# Designing an antibody Fv against a Pseudodesulfovibrio STAS/SEC14 domain-containing protein

Target sequence: MPIRYHSEVEGDHLHVVIAGSLCSVEEMICYIDRIHDDLVLAGLCRVLADETNCHVHMNFDALKHALDQIHEPEELLVAGRKSAVVSSGINHVLSRHMLDPIGPIKVFTDEEAARRWLAEV

Starting Fv, numbered sequentially along each chain: VH: EVQLQQSGPELVKPGASVKVSCKASGYTFTDYYMYWVKQNHGESLEWIAYIFPGDENAFYNQKFQGKATVTLDKSSSTAFMHLNSLTSEDSAVYYCARVKRGEYFWGQGTLVTVSA VL: QAVVTQESALTTSPGETVTLTCRSSTGAVKEGHGPNWVQEKPDHLFSGLIGVTSKRFPGVPARFSGSLTGDKAVLTITGAQTEDEAIYFCALPYGGNTVFGGGTKLTVL

This is the structural model for those sequences.
Amino acid sequence: MPIRYHSEVEGDHLHVVIAGSLCSVEEMICYIDRIHDDLVLAGLCRVLADETNCHVHMNFDALKHALDQIHEPEELLVAGRKSAVVSSGINHVLSRHMLDPIGPIKVFTDEEAARRWLAEV
Amino acid sequence: EVQLQQSGPELVKPGASVKVSCKASGYTFTDYYMYWVKQNHGESLEWIAYIFPGDENAFYNQKFQGKATVTLDKSSSTAFMHLNSLTSEDSAVYYCARVKRGEYFWGQGTLVTVSA
Amino acid sequence: QAVVTQESALTTSPGETVTLTCRSSTGAVKEGHGPNWVQEKPDHLFSGLIGVTSKRFPGVPARFSGSLTGDKAVLTITGAQTEDEAIYFCALPYGGNTVFGGGTKLTVL
Repeated sequence: MPIRYHSEVEGDHLHVVIAGSLCSVEEMICYIDRIHDDLVLAGLCRVLADETNCHVHMNFDALKHALDQIHEPEELLVAGRKSAVVSSGINHVLSRHMLDPIGPIKVFTDEEAARRWLAEV
Repeated sequence: EVQLQQSGPELVKPGASVKVSCKASGYTFTDYYMYWVKQNHGESLEWIAYIFPGDENAFYNQKFQGKATVTLDKSSSTAFMHLNSLTSEDSAVYYCARVKRGEYFWGQGTLVTVSA
Repeated sequence: QAVVTQESALTTSPGETVTLTCRSSTGAVKEGHGPNWVQEKPDHLFSGLIGVTSKRFPGVPARFSGSLTGDKAVLTITGAQTEDEAIYFCALPYGGNTVFGGGTKLTVL
């Protein structure tokens, strides 16, 4: 995978940074799956995913197809589950359109707004 | 069929080192965390370390830092655990386990016996 | 440092319901903290049973169920069978670390 993935626990949430060029459906499924694994491993249900340096090289139909294959795992269907995604530019528009229907996900352009929402009970 | 095949038993002297291998097959090696677990004489389990083969980042139980080192060979889908400066307290059965969403798939175990 | 506590041994009979408990020294076991249950049969034969409190893994019989009760995680075997005689470990995550309980030896007579 040409994208770079980094995660760490920050108090009561997982902090994930995604960087590089996202060129395939398979890459997208893989890194989202890893976010899910890292949440389960950490015993956490909240993530701040910083995708501001992730450049999407996939058209709209490919993105929609990828997201249709991604489901919230049963292990994370718990009270308080939240995913805050921080994105920019065209990535933000596509991410908000595609991600908002998937579950407790919200897309932001401002990290501080994302952190405030993630902290709400 | 998912399989984790561990190397055979080791009988070693105090102060020596040992390398335990865990060869994975039947799944995509780089998509799953690999755990290493120690089963002590009294049947208790302690996690030692885990590693993500995709980026080779390893995480260690503080108790085993300096004792254990985990590594990988992606081309052969094999995980390794190195134990150094062995003492009788290191005598145990050591397991590799593939972990996904809290589901553990276990290797058959490797007996390490440290005896003078 | 977290300590995970389980009963050391329990005895039951075929057809009876038995519950195994798992407690954390750091406080109540909460939903989303993912207690996992692992079965060890003779000759060090380990298999996963339950993940993230209540998720039964593929192939695990329906008589096994996981839940949270009060301040602890619980594994329930409804209608125990003789092949359920094993050691059962609870595992809890603590920020990327896993802590195993001491294991409960279940005897089915």

All structures and binding outcomes here are predicted by computation, and none has been measured.

## The heavy-chain loops and the target helix

Problem. The template, meaning the best design so far, is initially the starting Fv. What happens with heavy F52M and D55S in CDR-H2?

Solution. The candidate is a far poorer predicted binder and is set aside. In the template, heavy Phe52 lies against target Arg34 while heavy Asp55 forms a salt bridge with it. The edits remove both the ring and the negative charge, and no reliable pose emerges. Weaker support for the arginine is a plausible cause, though either edit could be responsible.

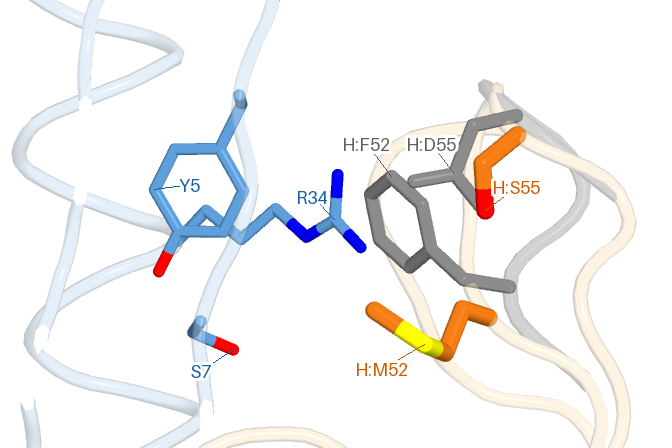
Heavy F52M and D55S overlaid on the template's pose near target Tyr5, Ser7 and Arg34, with old side chains gray, new ones orange and target residues blue. These views use one predicted model apiece and draw its polar contacts as dashes; only those that persist from model to model count as bonds in the text.

Problem. How does the template respond to heavy Y35I in CDR-H1 together with heavy G102Y in CDR-H3?

Solution. This pair comes out far behind in the prediction and is dropped. Heavy Tyr35 rests on target Leu41, and heavy Gly102 only grazes target Val40. Isoleucine may not reach the leucine, or tyrosine may crowd the space beside the glycine. The candidate's placement is too uncertain to tell.

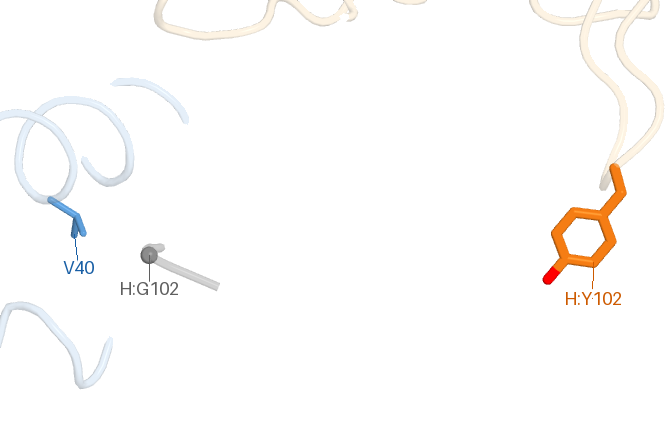
Heavy G102Y overlaid on the template's pose beside target Val40.

Problem. What follows from heavy D31E in CDR-H1 and heavy R101Y in CDR-H3?

Solution. The candidate is a better predicted binder and becomes the template. Heavy Arg101 formed salt bridges with target Asp33 and Asp37 and touched Pro73 and Glu75. Heavy Tyr101 instead hydrogen-bonds to target Asp33 and, through its backbone, to Asp37, while lying against His36, Asp37, Val40 and Pro73. A ring with a hydroxyl seems suited to this partly nonpolar, partly acidic patch, even though heavy Lys100 loses its bridge to target Asp37.

Heavy Asp31 only brushed target Asp37, and its replacement makes no lasting contact. The tyrosine is thus the likelier contributor, but it is not tested alone.

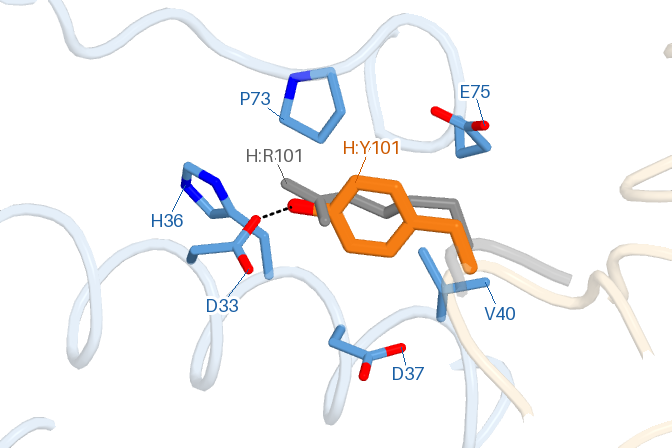
Heavy R101Y among target Asp33, His36, Asp37, Val40, Pro73 and Glu75.

## CDR-L3 and CDR-H2

Problem. What is the effect of light G95W in CDR-L3?

Solution. The edit is computed to be strongly unfavorable and is not kept. Light Gly95 makes a backbone-to-backbone hydrogen bond with target Ala42, so the chains approach closely here. With tryptophan, the model finds no convincing arrangement, perhaps because the large ring prevents that approach.

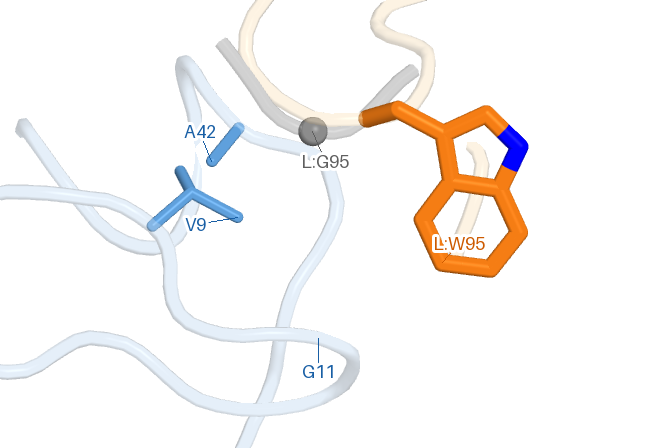
Light G95W overlaid on the template's pose near target Val9, Gly11 and Ala42.

Problem. How does heavy D55Q fare on its own?

Solution. It comes out far behind in the prediction, so heavy Asp55 stays. Glutamine is polar but neutral and cannot reproduce the salt bridge to target Arg34, and the docking becomes uncertain. Together with the serine candidate, this suggests that the negative charge matters.

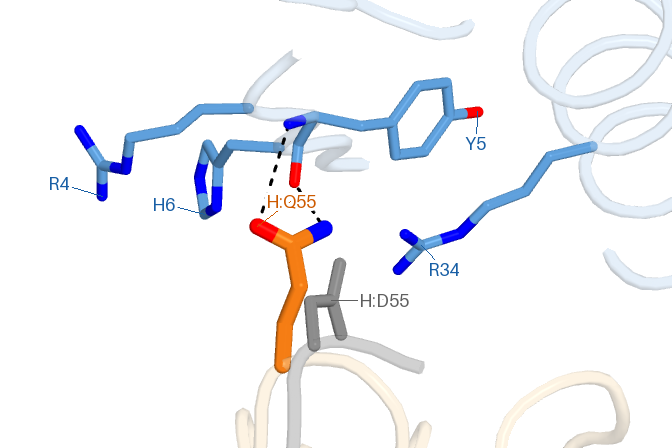
Heavy D55Q near target Arg4, Tyr5, His6 and Arg34.

## The light-chain loops and CDR-H3

Problem. What does light G32E do in CDR-L1?

Solution. The edit is computed to be favorable and joins the template. Light Gly32 only skimmed target Gly43, Leu44 and Val78, whereas glutamate reaches target Cys45 in the same loop as the first two. No salt bridge appears, so the gain may come from added contact surface more than from charge.

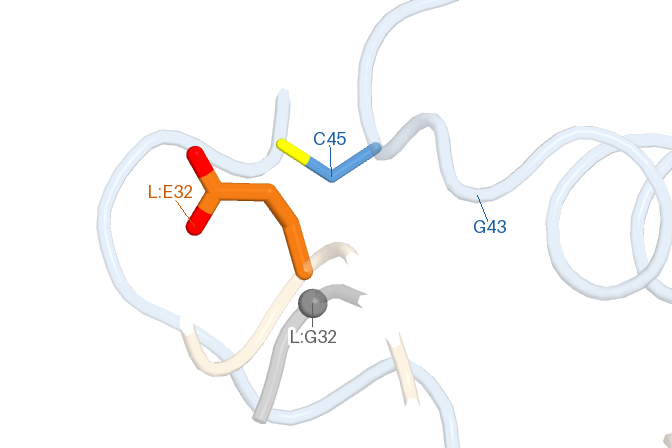
Light G32E beside target Gly43 and Cys45.

Problem. What happens when heavy Y101I is combined with light V52I in CDR-L2?

Solution. The result is a much poorer predicted binder, and both edits are discarded. Isoleucine at heavy 101 lacks the broad ring and the hydroxyl that bonds to target Asp33. Light Val52, which touches target Glu75, grows by only a carbon. Losing the tyrosine looks more disruptive, but the candidate has no dependable pose and the edits cannot be separated.

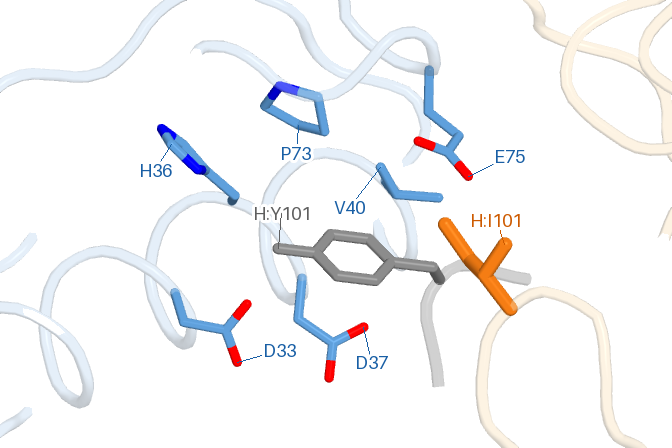
Heavy Y101I overlaid on the template's pose among target Asp33, His36, Asp37, Val40, Pro73 and Glu75.

Problem. How does light G95N compare with the template?

Solution. It comes out ahead in the prediction and is carried forward. Light Asn95 keeps the backbone hydrogen bond to target Ala42, and light Gly96 gains one to the same residue, while light Pro93 loses contact with target Ala42 and Gly43. Asparagine readily adopts turn conformations typical of glycine. It may therefore settle this loop against the target in a way that bulky tryptophan cannot.

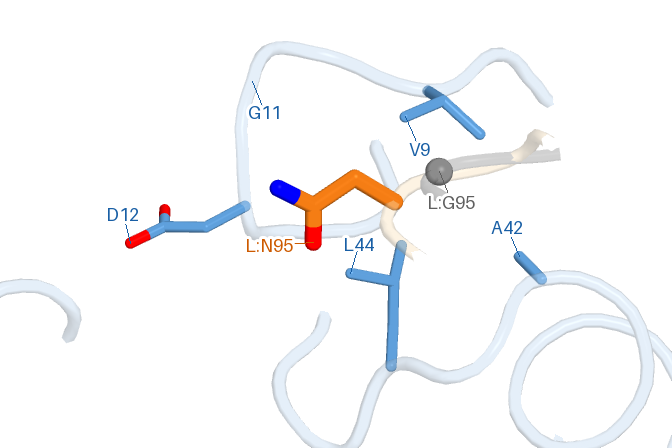
Light G95N near target Val9, Gly11, Asp12, Ala42 and Leu44.

## CDR-H2 and the edges of the interface

Problem. What comes of heavy A58I in CDR-H2?

Solution. Predicted binding is essentially unchanged, and the template keeps alanine. Neither side chain makes a sustained contact with the target, so the extra hydrophobic bulk apparently has nothing to engage.

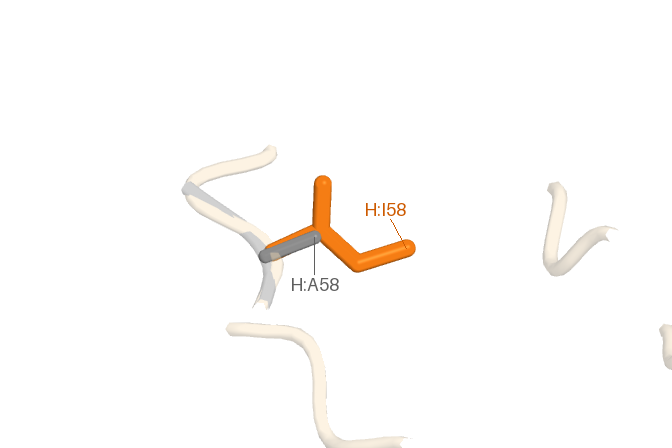
Heavy A58I, with no target residue close enough to be drawn.

Problem. How do heavy Y50I and F59Q in CDR-H2 fare alongside heavy K100Y and Y101K in CDR-H3?

Solution. The combination is computed to be strongly unfavorable and is left behind. In the template, heavy Tyr50 covers target Leu41, heavy Phe59 lightly touches target Ser7, and heavy Lys100 pairs with target Asp33 next to heavy Tyr101. Swapping the lysine and tyrosine preserves the loop's composition but moves both its charge and its ring. With the CDR-H2 aromatics also gone and no trustworthy pose, no single edit can be blamed.

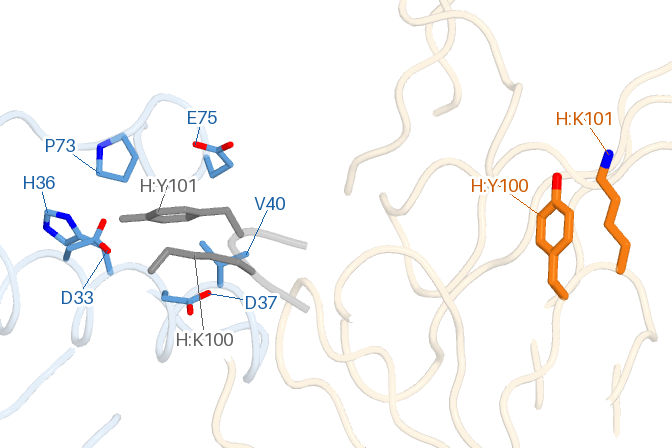
Heavy Y101K and K100Y overlaid on the template's pose near target Asp33, His36, Asp37, Val40, Pro73 and Glu75.

Problem. What results from heavy M34I (CDR-H1) and E103D (CDR-H3) with light F57N (CDR-L2) and Y94H (CDR-L3)?

Solution. This candidate is a better predicted binder, and all four edits enter the template. Their own contacts do not explain why. Light 94 grazes target Ala42 and Gly43 both before and after, and the other positions have no steady contact.

Elsewhere, heavy Tyr33 now leans on target Arg34, light Pro93 regains target Gly43, and light Asn95 reaches target Gly11. The edits may subtly reposition the loops, but the credit belongs to the group.

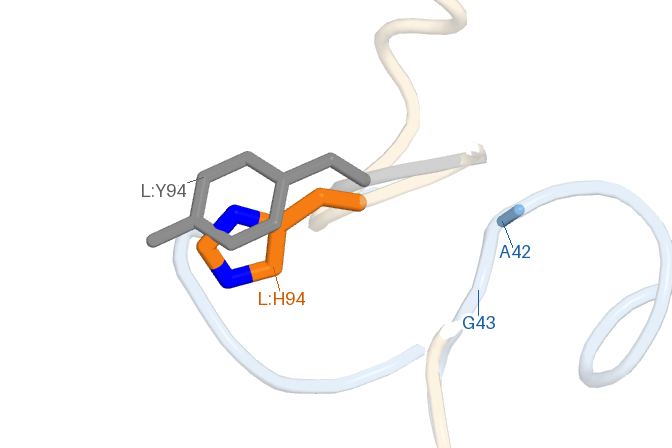
Light Y94H beside target Ala42 and Gly43.

## The surfaces around target Arg34 and Asp33

Problem. What does heavy F52Q do by itself?

Solution. It comes out about level in the prediction, so the template retains phenylalanine. Glutamine still lies against target Arg34. Meanwhile, heavy Tyr101 gains contact with target Glu75, light Lys55 loses its packing there, and light Pro93 leaves target Gly43. A ring seems dispensable at heavy 52, which makes D55S the likelier cause of the first candidate's decline, although methionine is never tested alone.

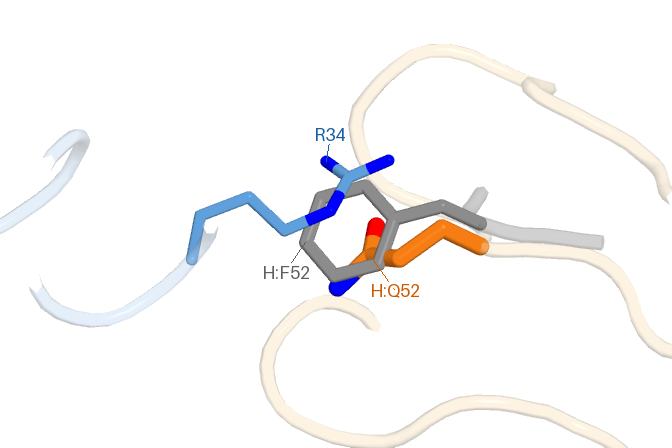
Heavy F52Q against target Arg34.

Problem. What happens with heavy F59Q and Y101S plus light P93W and H94F in CDR-L3?

Solution. The candidate falls far behind in the prediction and is not adopted. Heavy Phe59 by now rests on target Ser7 and Glu8, and light Pro93 on target Gly43, with light His94 at the fringe. Serine at heavy 101 keeps a hydroxyl but lacks tyrosine's reach and surface, while tryptophan may crowd CDR-L3. These remain possibilities, since the model cannot place the candidate with confidence.

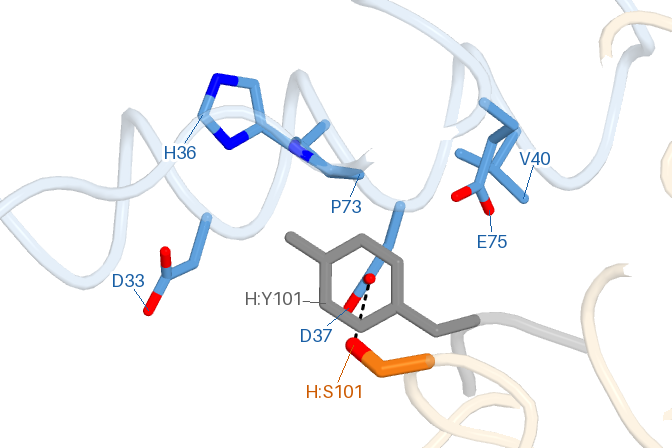
Heavy Y101S near target Asp33, His36, Asp37, Val40, Pro73 and Glu75.

Problem. How do heavy N57T (CDR-H2) and Y101R fare with light E31Q (CDR-L1) and V52Y?

Solution. Together they make a far poorer predicted binder, and the template stands. Heavy Arg101 restores salt bridges to target Asp33 and Asp37 but gives up the tyrosine's contact with target His36. Heavy Thr57 bonds to target Arg34, abandoning the asparagine's hydrogen bonds to target Ser7. Light Gln31 keeps the contact with target Val78, and light Tyr52 adds contact with target Val40 and a hydrogen bond to the Glu75 backbone.

Heavy Lys100 also loses its bridge to target Asp33, and heavy Tyr33 its packing against target Arg34 and Asp38. The new contacts apparently fail to offset these losses, though no edit is isolated.

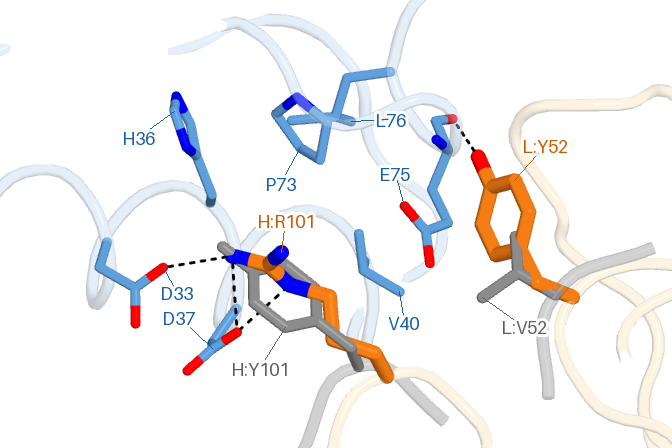
Heavy Y101R and light V52Y near target Asp33, His36, Asp37, Val40, Pro73, Glu75 and Leu76.

## What the target wants from a binder

The best design carries heavy D31E, M34I, R101Y and E103D with light G32E, F57N, Y94H and G95N. It is a far better predicted binder than the starting Fv, and its interface is modelled with confidence.

Its sequence: VH: EVQLQQSGPELVKPGASVKVSCKASGYTFTEYYIYWVKQNHGESLEWIAYIFPGDENAFYNQKFQGKATVTLDKSSSTAFMHLNSLTSEDSAVYYCARVKYGDYFWGQGTLVTVSA VL: QAVVTQESALTTSPGETVTLTCRSSTGAVKEEHGPNWVQEKPDHLFSGLIGVTSKRNPGVPARFSGSLTGDKAVLTITGAQTEDEAIYFCALPHNGNTVFGGGTKLTVL

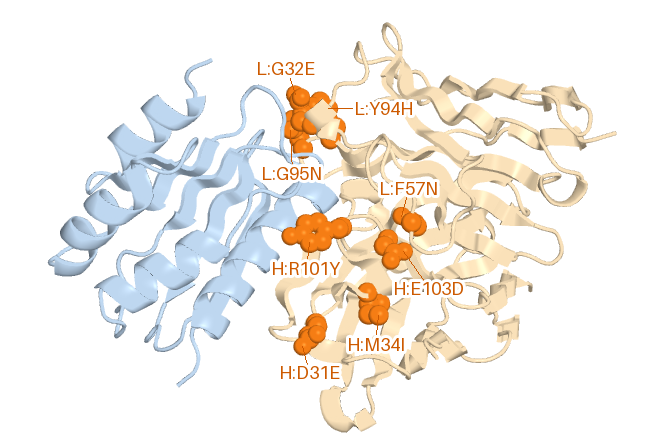
The final complex, with the target pale blue, the binder pale orange and side chains that differ from the start shown as orange spheres.

Along the target helix, the predictions favor a negative charge at heavy 55 for Arg34 and a tyrosine at heavy 101, which combines polar bonds to Asp33 and Asp37 with packing on His36, Val40 and Pro73. Heavy Lys100 supplies a positive partner for target Asp33. Heavy Tyr33, Tyr35, Tyr50 and Val99 surround target Leu41 with nonpolar surface, and heavy Tyr33 also hydrogen-bonds to target Arg34 and Asp38. On the neighboring strand, heavy Asn57 and Phe59 meet target Ser7.

In the light chain, the predictions favor asparagine at 95, with backbone bonds from 95 and 96 to target Ala42, and glutamate at 32, reaching target Cys45. The best design also keeps light Lys55 paired with target Glu75. Heavy 52 tolerates glutamine, and heavy 58 tolerates isoleucine.

The predictions argue against neutralizing heavy 55 or placing tryptophan at light 95. They also disfavor every candidate that replaces heavy Tyr101 or an aromatic around target Leu41, although those edits always come with others.